# An antibody Fv against an EF-hand domain-containing protein

Our target was an EF-hand domain-containing protein from Bilateria: MAEQLTEEQITEYKEAFALFDKDDDGSIKTKELGTIMRSLGQNPTEADLKDMINEVDPDGNGTIDFSGFLIVMATKMKSTDSDEEIRDAFRVFDKAGDGFISTAKLRHVMTSLGEKLTDEEVDEMIREADMNGDGQVNYEAFAQMLTAK

We began with this Fv, each chain numbered sequentially: VH: DVQLQESGPSLVKPSQTLSLTCSVTGDSITSGLWSWIRKFPGNRLEYMGYVFDSGSTYYNPSLKSRISITRDTSKNQYYLDLNSVTTEDTATYYCANGVGSYWGQGTLVTVSA VL: DIVLTQSPATLSVTPGNSVSLSCRASQSIDYQLHWYQQKSHESPRLLIKAADELESGIPSRFSGSGSGTDFTLSINSVETEDFGMYFCQQSFVRQVTFGGGTKLEIK

In silico complex, binder last:
């Protein structure tokens, strides 16, 4: 179920679409879908792109109009709101405002959010996020890792 | 077919405002991107900015304190104002649809005392 | 700023021979690279959009290739009307930029 987009979001997406609509005919090539999403800060996988294209271009015409693009953004961008809730939870524990959280507190936050990850999955994510091995994690980077899953 | 035509002065004095008009036929300026681009002596192109859809604008950061792009939808025209010009603003000015799908003929503007 | 570097600055060619023009981006722009031709006293003309899509009405001797940071415009069997300036442009971000151009001239 697609989330309702704000007027500001629709304007932003229409502006991005217009930059890619080189023919000014209201459409872009399906090969450009990944590029537009990346220009807007998204990082879709090739499998994601394949699914999105099949949904909005089922006949294989090779083009996507703005209505189709909006559907993709509305359905695939839902995790952004979840990102902000996760970041807000981390901010509660970052009283100094320096953007870092200890690995011990990180586990606490994950439990408080009701995450369904196993202890092993959390340990793996912490290892990837704590590249320096100092027990401090940039929670912005960790939140991005969580929502990519 | 979409046609764009620049008009305005060919000579402007330093410190004054450069004002140009783009007249558009064959399409409505109420949708899409409508741009100003300039070409300096020496063949360097600079994208200056655009007006989009309901009137929102984008300006190249190098120009944002000096540039204003506006439009009059009833005349199907859009405008460039570039404040406080110097001789370094001497260039051929183009209006264009999108980021360069259709271009006007261009108008040479010289900034000289 | 995304800087586009075109090379060579000038390319001299005998009509009938083929040439390739290079455009290199300072960061990845995926496929969002366009090619323009500008002849003396004319406005720029779009040739290739999105790296490899030939614009309607452009002769098939023009072709584009590349992605990411390295892009090429190829002209098979250059004709006399092909001489002039060639510019690349990226529109991957709102701050649109152009390359410095390549002048294609008769040898």
């Amino acid at each position: 179920m697609a989330e309702q987009l704000t007027e500001e979001q629709i304007t932003e997406y229409k502006e991005a679409f217009a930059l890619f609509d080189k023919d000014d005919d209201g459409s872009i090539k399906t090969k450009e879908l990944g590029t537009i999403m990346r220009s807007l800060g998204q990082n879709p996988t090739e499998a994601d792109l394949k699914d999105m294209i099949n949904e909005v271009d089922p006949d294989g015409n090779g083009t996507i109009d703005f209505s189709g693009f909006l559907i993709v953004m509305a359905t695939k961008m839902k995790s952004t709101d979840s990102d902000e809730e996760i970041r807000d939870a981390f901010r509660v524990f970052d009283k100094a405002g320096d953007g870092f959280i200890s690995t011990a507190k990180l586990r606490h936050v994950m439990t408080s959010l009701g995450e369904k990850l196993t202890d092993e999955e959390v340990d793996e994510m912490i290892r990837e996020a704590d590249m320096n091995g100092d027990g401090q994690v940039n929670y912005e980077a960790f939140a991005q890792m969580l929502t990519a899953k | 077919d979409v046609q764009l035509q620049e008009s305005g002065p060919s000579l402007v004095k330093p410190s004054q405002t450069l004002s140009l008009t783009c007249s558009v036929t064959g399409d409505s300026i109420t949708s899409g991107l409508w741009s100003w681009i300039r070409k300096f002596p020496g063949n360097r192109l600079e994208y200056m900015g655009y007006v989009f859809d309901s009137g929102s604008t984008y300006y190249n950061p190098s120009l944002k304190s000096r540039i204003s792009i506006t439009r009059d939808t009833s005349k199907n025209q859009y405008y460039l104002d570039l404040n406080s010009v110097t001789t370094e603003d001497t260039a051929t000015y183009y209006c264009a649809n999108g980021v360069g799908s259709y271009w006007g003929q261009g108008t040479l503007v010289t900034v000289s005392a | 700023d995304i800087v586009l570097t075109q090379s060579p600055a000038t390319l001299s060619v005998t009509p009938g021979n083929s040439v390739s023009l290079s455009c290199r981006a300072s960061q990845s722009i995926d496929y969002q690279l366009h090619w323009y031709q500008q002849k003396s006293h004319e406005s720029p003309r779009l040739l290739i959009k999105a790296a490899d899509e030939l614009e309607s009405g452009i002769p098939s001797r023009f072709s584009g290739s590349g992605s990411g940071t390295d892009f090429t415009l190829s002209i098979n069997s250059v004709e006399t009307e092909d001489f002039g300036m060639y510019f690349c442009q990226q529109s991957f971000v709102r701050q649109v930029t152009f390359g410095g151009g390549t002048k294609l001239e008769i040898k």

Every structure and binding effect here was predicted by computation, and none was measured at the bench.

## Step 1: light S91G/F92P

With light S91G/F92P, the antibody was predicted to bind more loosely. These CDR-L3 mutations put a flexible glycine beside a rigid proline and removed an aromatic ring. Neither the starting design nor the variant could be placed reliably on the target, so we had no contacts to explain the result.

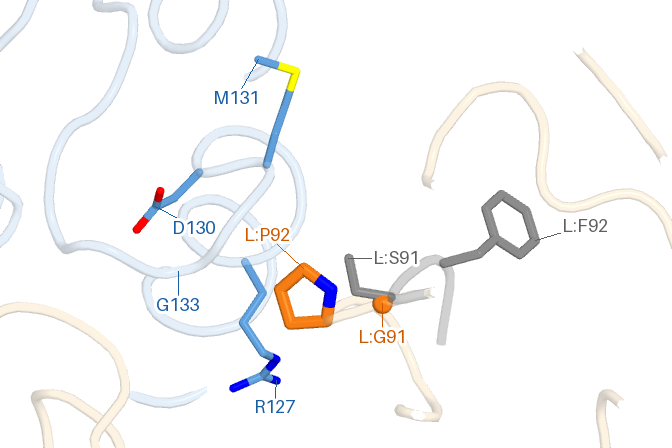
Light S91G/F92P appears with target R127, D130, M131 and G133, the old binder overlaid on the new pose, with old side chains gray, new ones orange and target residues blue. Throughout, dashed lines are the polar contacts of just the one model drawn; the text counts only contacts that most of the models share.

## Step 2: heavy Y50F and light E53R/F92Q

Binding was evaluated for heavy Y50F with light E53R/F92Q, which hurt it in the prediction. CDR-H2 lost a hydroxyl, a CDR-L2 charge was reversed, and CDR-L3 traded a ring for an amide. Again there was no trustworthy pose to interpret, and the starting design stayed.

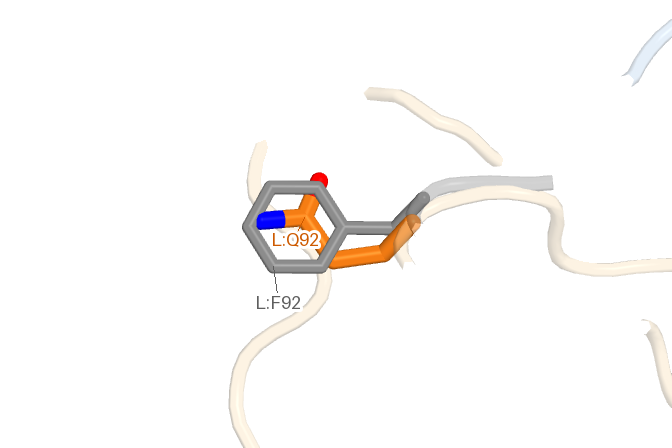
Light F92Q is shown with the old binder overlaid on the new pose and no target residue near enough to draw.

## Step 3: light D52L/F92M/R94L

Here was the takeaway for light D52L/F92M/R94L: predicted binding deteriorated. Leucines replaced charged residues in CDR-L2 and CDR-L3, and methionine replaced the phenylalanine. The placement remained uncertain, as did the cause, and we still had the starting design.

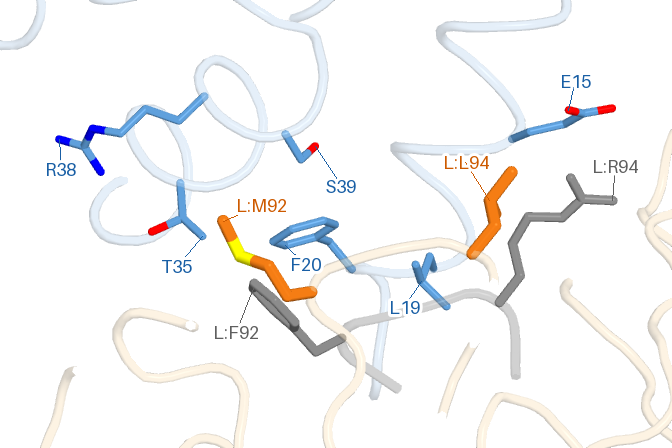
Light F92M/R94L is shown with target E15, L19, F20, T35, R38 and S39.

## Step 4: heavy L33I/S101T and light K49Y

The mutant carrying heavy L33I/S101T and light K49Y was predicted to be affinity-enhancing, and became the best design so far. Now we had a pose to look at. Heavy I33 in CDR-H1 rested on target A18 and L19, a nonpolar helical patch suited to a branched hydrocarbon. Heavy T101 in CDR-H3 lay against target K22 and hydrogen-bonded to its backbone.

Light Y49, a framework residue, pressed against target K22 and K29. A ring can lie along lysine's carbon chain, whereas the old lysine might have been repelled. All three mutations arrived together, though, so none could take sole credit.

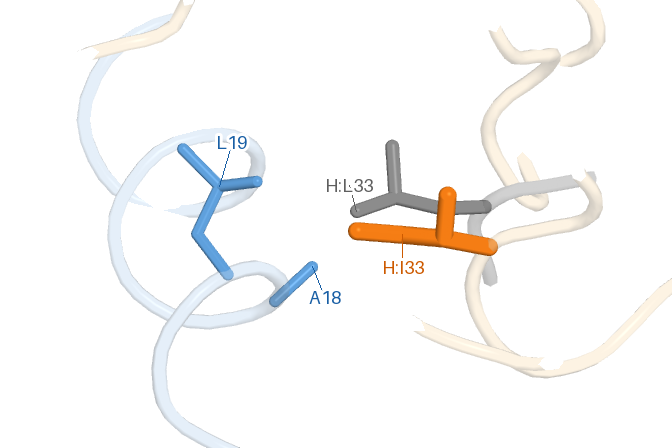
Heavy L33I is shown with target A18 and L19.

## Step 5: heavy G32D/F52I and light Y31M

What heavy G32D/F52I with light Y31M did, basically, was sharply reduce predicted binding, and the set was dropped. The variant had no reliable pose. Beforehand, heavy F52 in CDR-H2 had covered target E15 and A18, while heavy G32 had grazed target D24 and light Y31 had grazed target T35. Losing the F52 ring or adding an acid near the target's acidic loop could each have contributed.

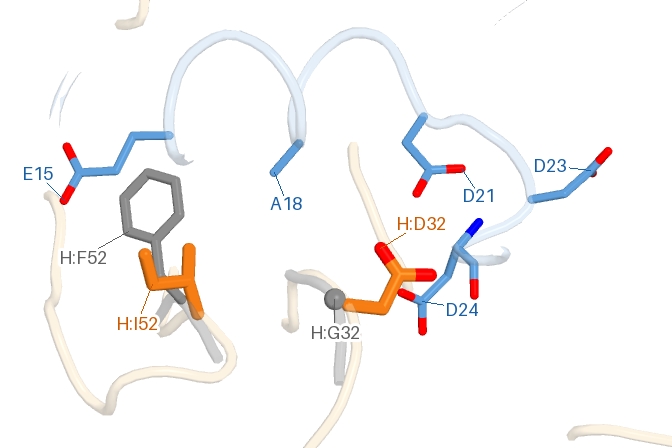
Heavy G32D/F52I is overlaid on the earlier pose with target E15, A18, D21, D23 and D24.

## Step 6: heavy S31T

With heavy S31T, the antibody was predicted to bind much like the best design so far. Serine and threonine both only brushed target D24 from CDR-H1, so the extra methyl apparently had little to do. Serine stayed.

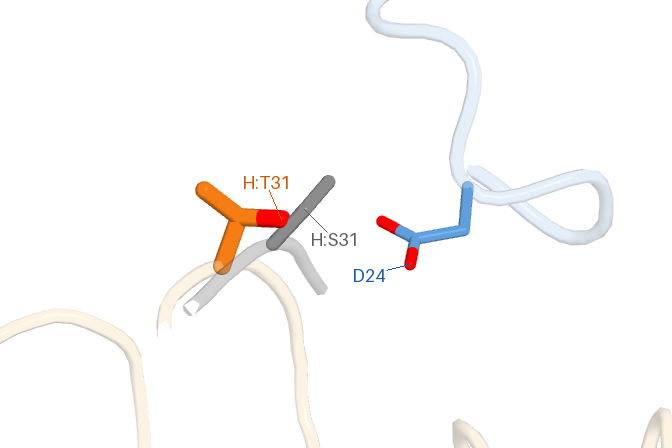
Heavy S31T is shown with target D24.

## Step 7: heavy S31Y and light D30Y/V96F

Binding was computed for heavy S31Y with light D30Y/V96F, which hurt it badly. The pose became uncertain, and none was kept. Light D30 in CDR-L1 had sat against target T35 and formed a salt bridge with target R38, which tyrosine could not replace. That made it a suspect, although added bulk at heavy 31, near target D24, or at light 96, previously without a lasting contact, might also have mattered.

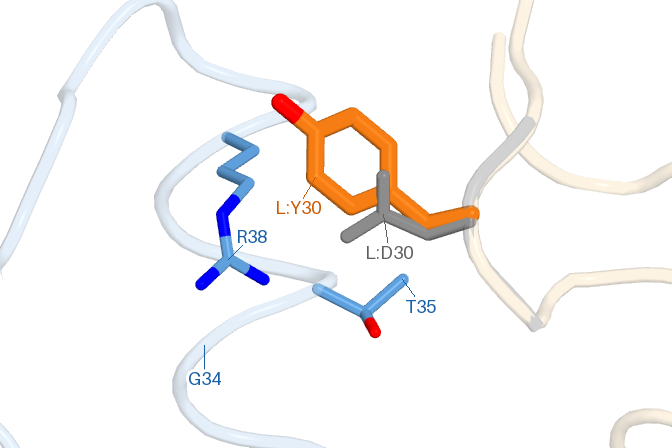
Light D30Y is overlaid on the earlier pose with target G34, T35 and R38.

## Step 8: light Y31L/H34Q/V93R

The light Y31L/H34Q/V93R mutant was classed as affinity-enhancing by the prediction, and all three mutations were carried forward. In CDR-L1, light L31 skimmed target K31 and T35, where tyrosine had skimmed only T35. Light positions 34 and 93 made no consistent target contact before or after. These contacts did not really explain the gain.

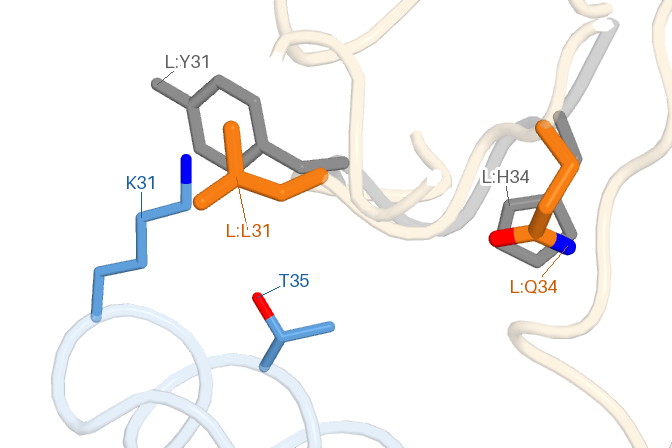
Light Y31L/H34Q is shown with target K31 and T35.

## Step 9: light D30E/E55A

What light D30E/E55A did was boost predicted binding, giving us a new best design so far. Light E30 kept what aspartate had by then: a hydrogen bond and packing with target T35, and the salt bridge to target R38. In CDR-L2, light A55 gave up a salt bridge to target K22, but also removed a negative charge close to target D23.

Elsewhere, heavy Y50, V99 and T101 gained packing against target L19, K22 and D23 respectively, while light F92 lost its packing against target R38 and S39. Less repulsion or a longer acid may have let the interface resettle, but the two were never tested separately.

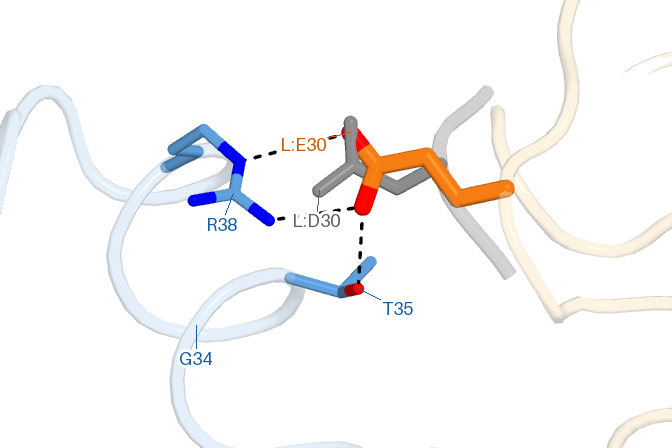
Light D30E is shown with target G34, T35 and R38.

## Step 10: light E30K/L31F/S91E

With light E30K/L31F/S91E, the antibody was predicted to bind far more loosely. It had no dependable pose and was set aside. Lysine put a positive charge where glutamate had paired with target R38, a likely source of repulsion. But light L31 had leaned on target K31, and light S91 had just reached target K22, so those mutations could have shared the blame.

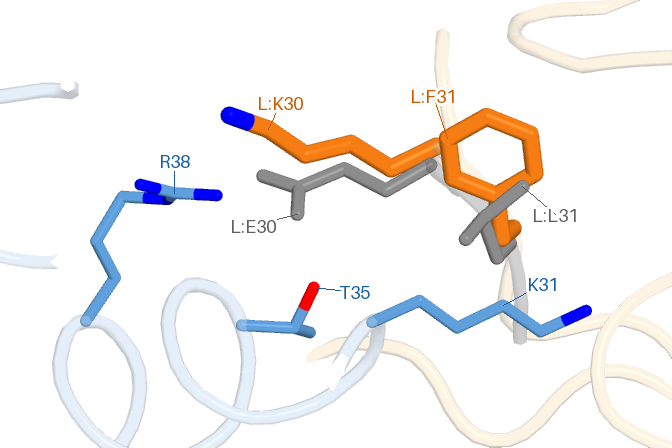
Light E30K/L31F is overlaid on the earlier pose with target K31, T35 and R38.

## Step 11: light E30L

Binding was modelled for light E30L alone, which hurt it severely. Here we had a clean comparison. Leucine offered similar bulk but could make neither the hydrogen bond to target T35 nor the salt bridge to target R38, and the complex no longer had a clear pose. Those polar contacts seemed to anchor it, and glutamate stayed.

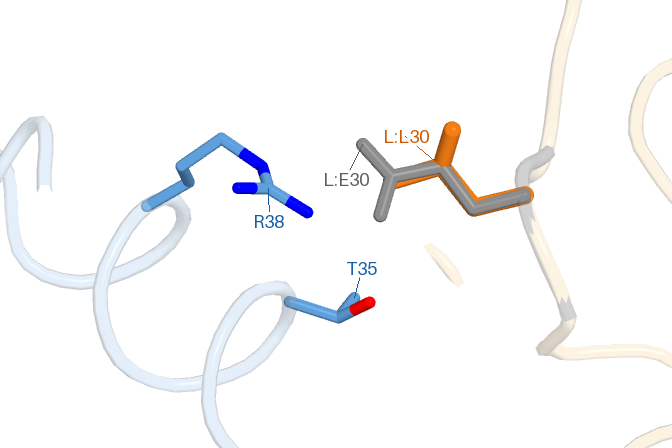
Light E30L is overlaid on the earlier pose with target T35 and R38.

## Step 12: light D52Q/F92T

The takeaway for light D52Q/F92T was that predicted binding deteriorated steeply, so neither was kept. Light D52 had formed a salt bridge with target K31, and light F92 had rested against target T35. The variant could not be placed with confidence, plausibly for lack of the charge, the ring or both.

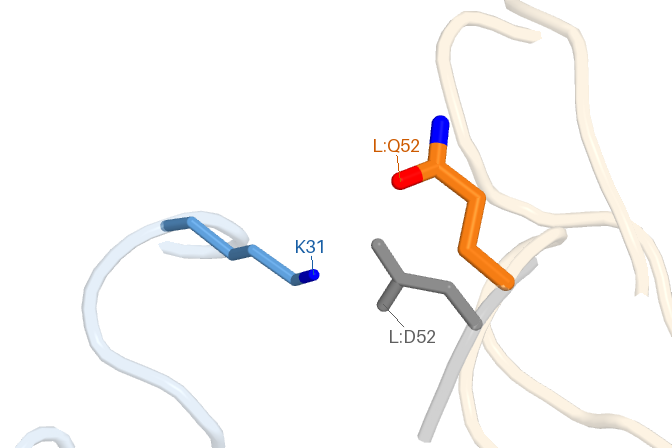
Light D52Q is shown with target K31.

## Step 13: heavy N97Y

The heavy N97Y mutant came out as affinity-enhancing in the prediction and was carried forward. Asparagine in CDR-H3 had hardly reached target D24. Tyrosine both lay against that loop residue and hydrogen-bonded to it, and heavy Y102 gained its own hydrogen bond to the same aspartate. A longer reach ending in a hydroxyl probably made the difference.

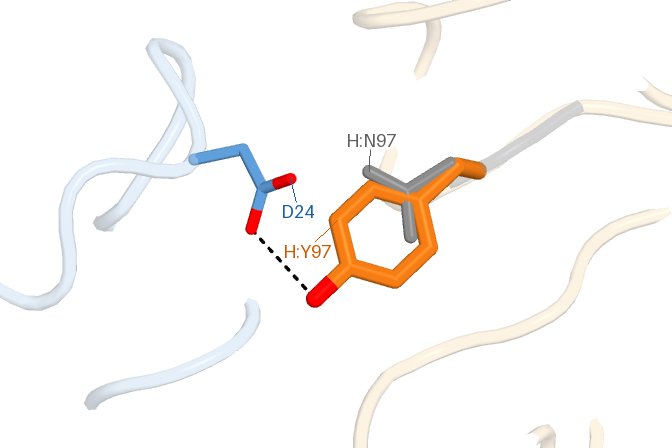
Heavy N97Y is shown with target D24.

## Step 14: heavy D53E/Y58N and light V96I

What heavy D53E/Y58N with light V96I did, basically, was leave predicted binding as it was, and they were not adopted. Either acid at heavy 53 in CDR-H2 packed against target K14 and formed a salt bridge with it. The other two positions had no persistent target contact either way. A new hydrogen bond from heavy S56 to target E15 brought no evident net benefit.

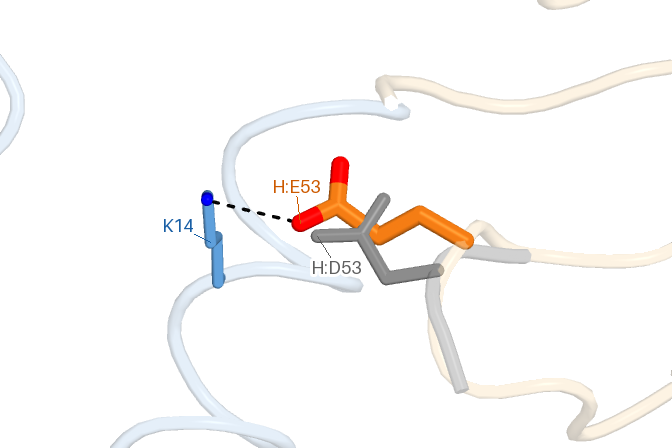
Heavy D53E is shown with target K14.

## What this target wants from a binder

The best design overall came from step 13 and carried heavy L33I/N97Y/S101T and light D30E/Y31L/H34Q/K49Y/E55A/V93R. It was predicted to bind far better than the start, with moderate confidence in its interface.

Its sequence was: VH: DVQLQESGPSLVKPSQTLSLTCSVTGDSITSGIWSWIRKFPGNRLEYMGYVFDSGSTYYNPSLKSRISITRDTSKNQYYLDLNSVTTEDTATYYCAYGVGTYWGQGTLVTVSA VL: DIVLTQSPATLSVTPGNSVSLSCRASQSIELQLQWYQQKSHESPRLLIYAADELASGIPSRFSGSGSGTDFTLSINSVETEDFGMYFCQQSFRRQVTFGGGTKLEIK

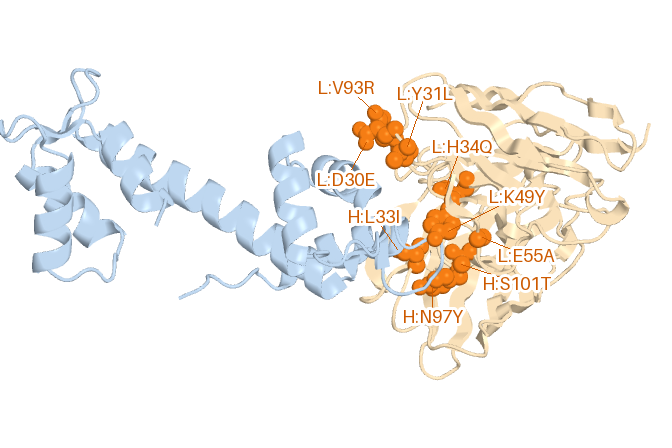
The whole final complex shows the target in pale blue and the binder in pale orange, with side chains that differ from the start as orange spheres.

So what did the predictions favor? First came acids facing the target's basic residues. The clearest case was light E30 at target R38, joined by light D52 at target K31, light E53 at target K29 and K31, and either acid at heavy 53 for target K14. Around the target's K22 to D24 loop, they favored side chains that both pack and hydrogen-bond, namely heavy Y97, T101 and Y102 and light Q32, with the ring of light Y49 alongside. On the helix spanning target K14 to L19, they favored branched or aromatic packing from heavy I33, Y50 and F52, with light R94 pairing with target E15.

The firmest predicted warning was against losing the acid at light 30. Evidence from combined mutations also argued, less surely, against neutralizing light D52, removing the rings of heavy F52 or light F92, and adding an acid beside target D24.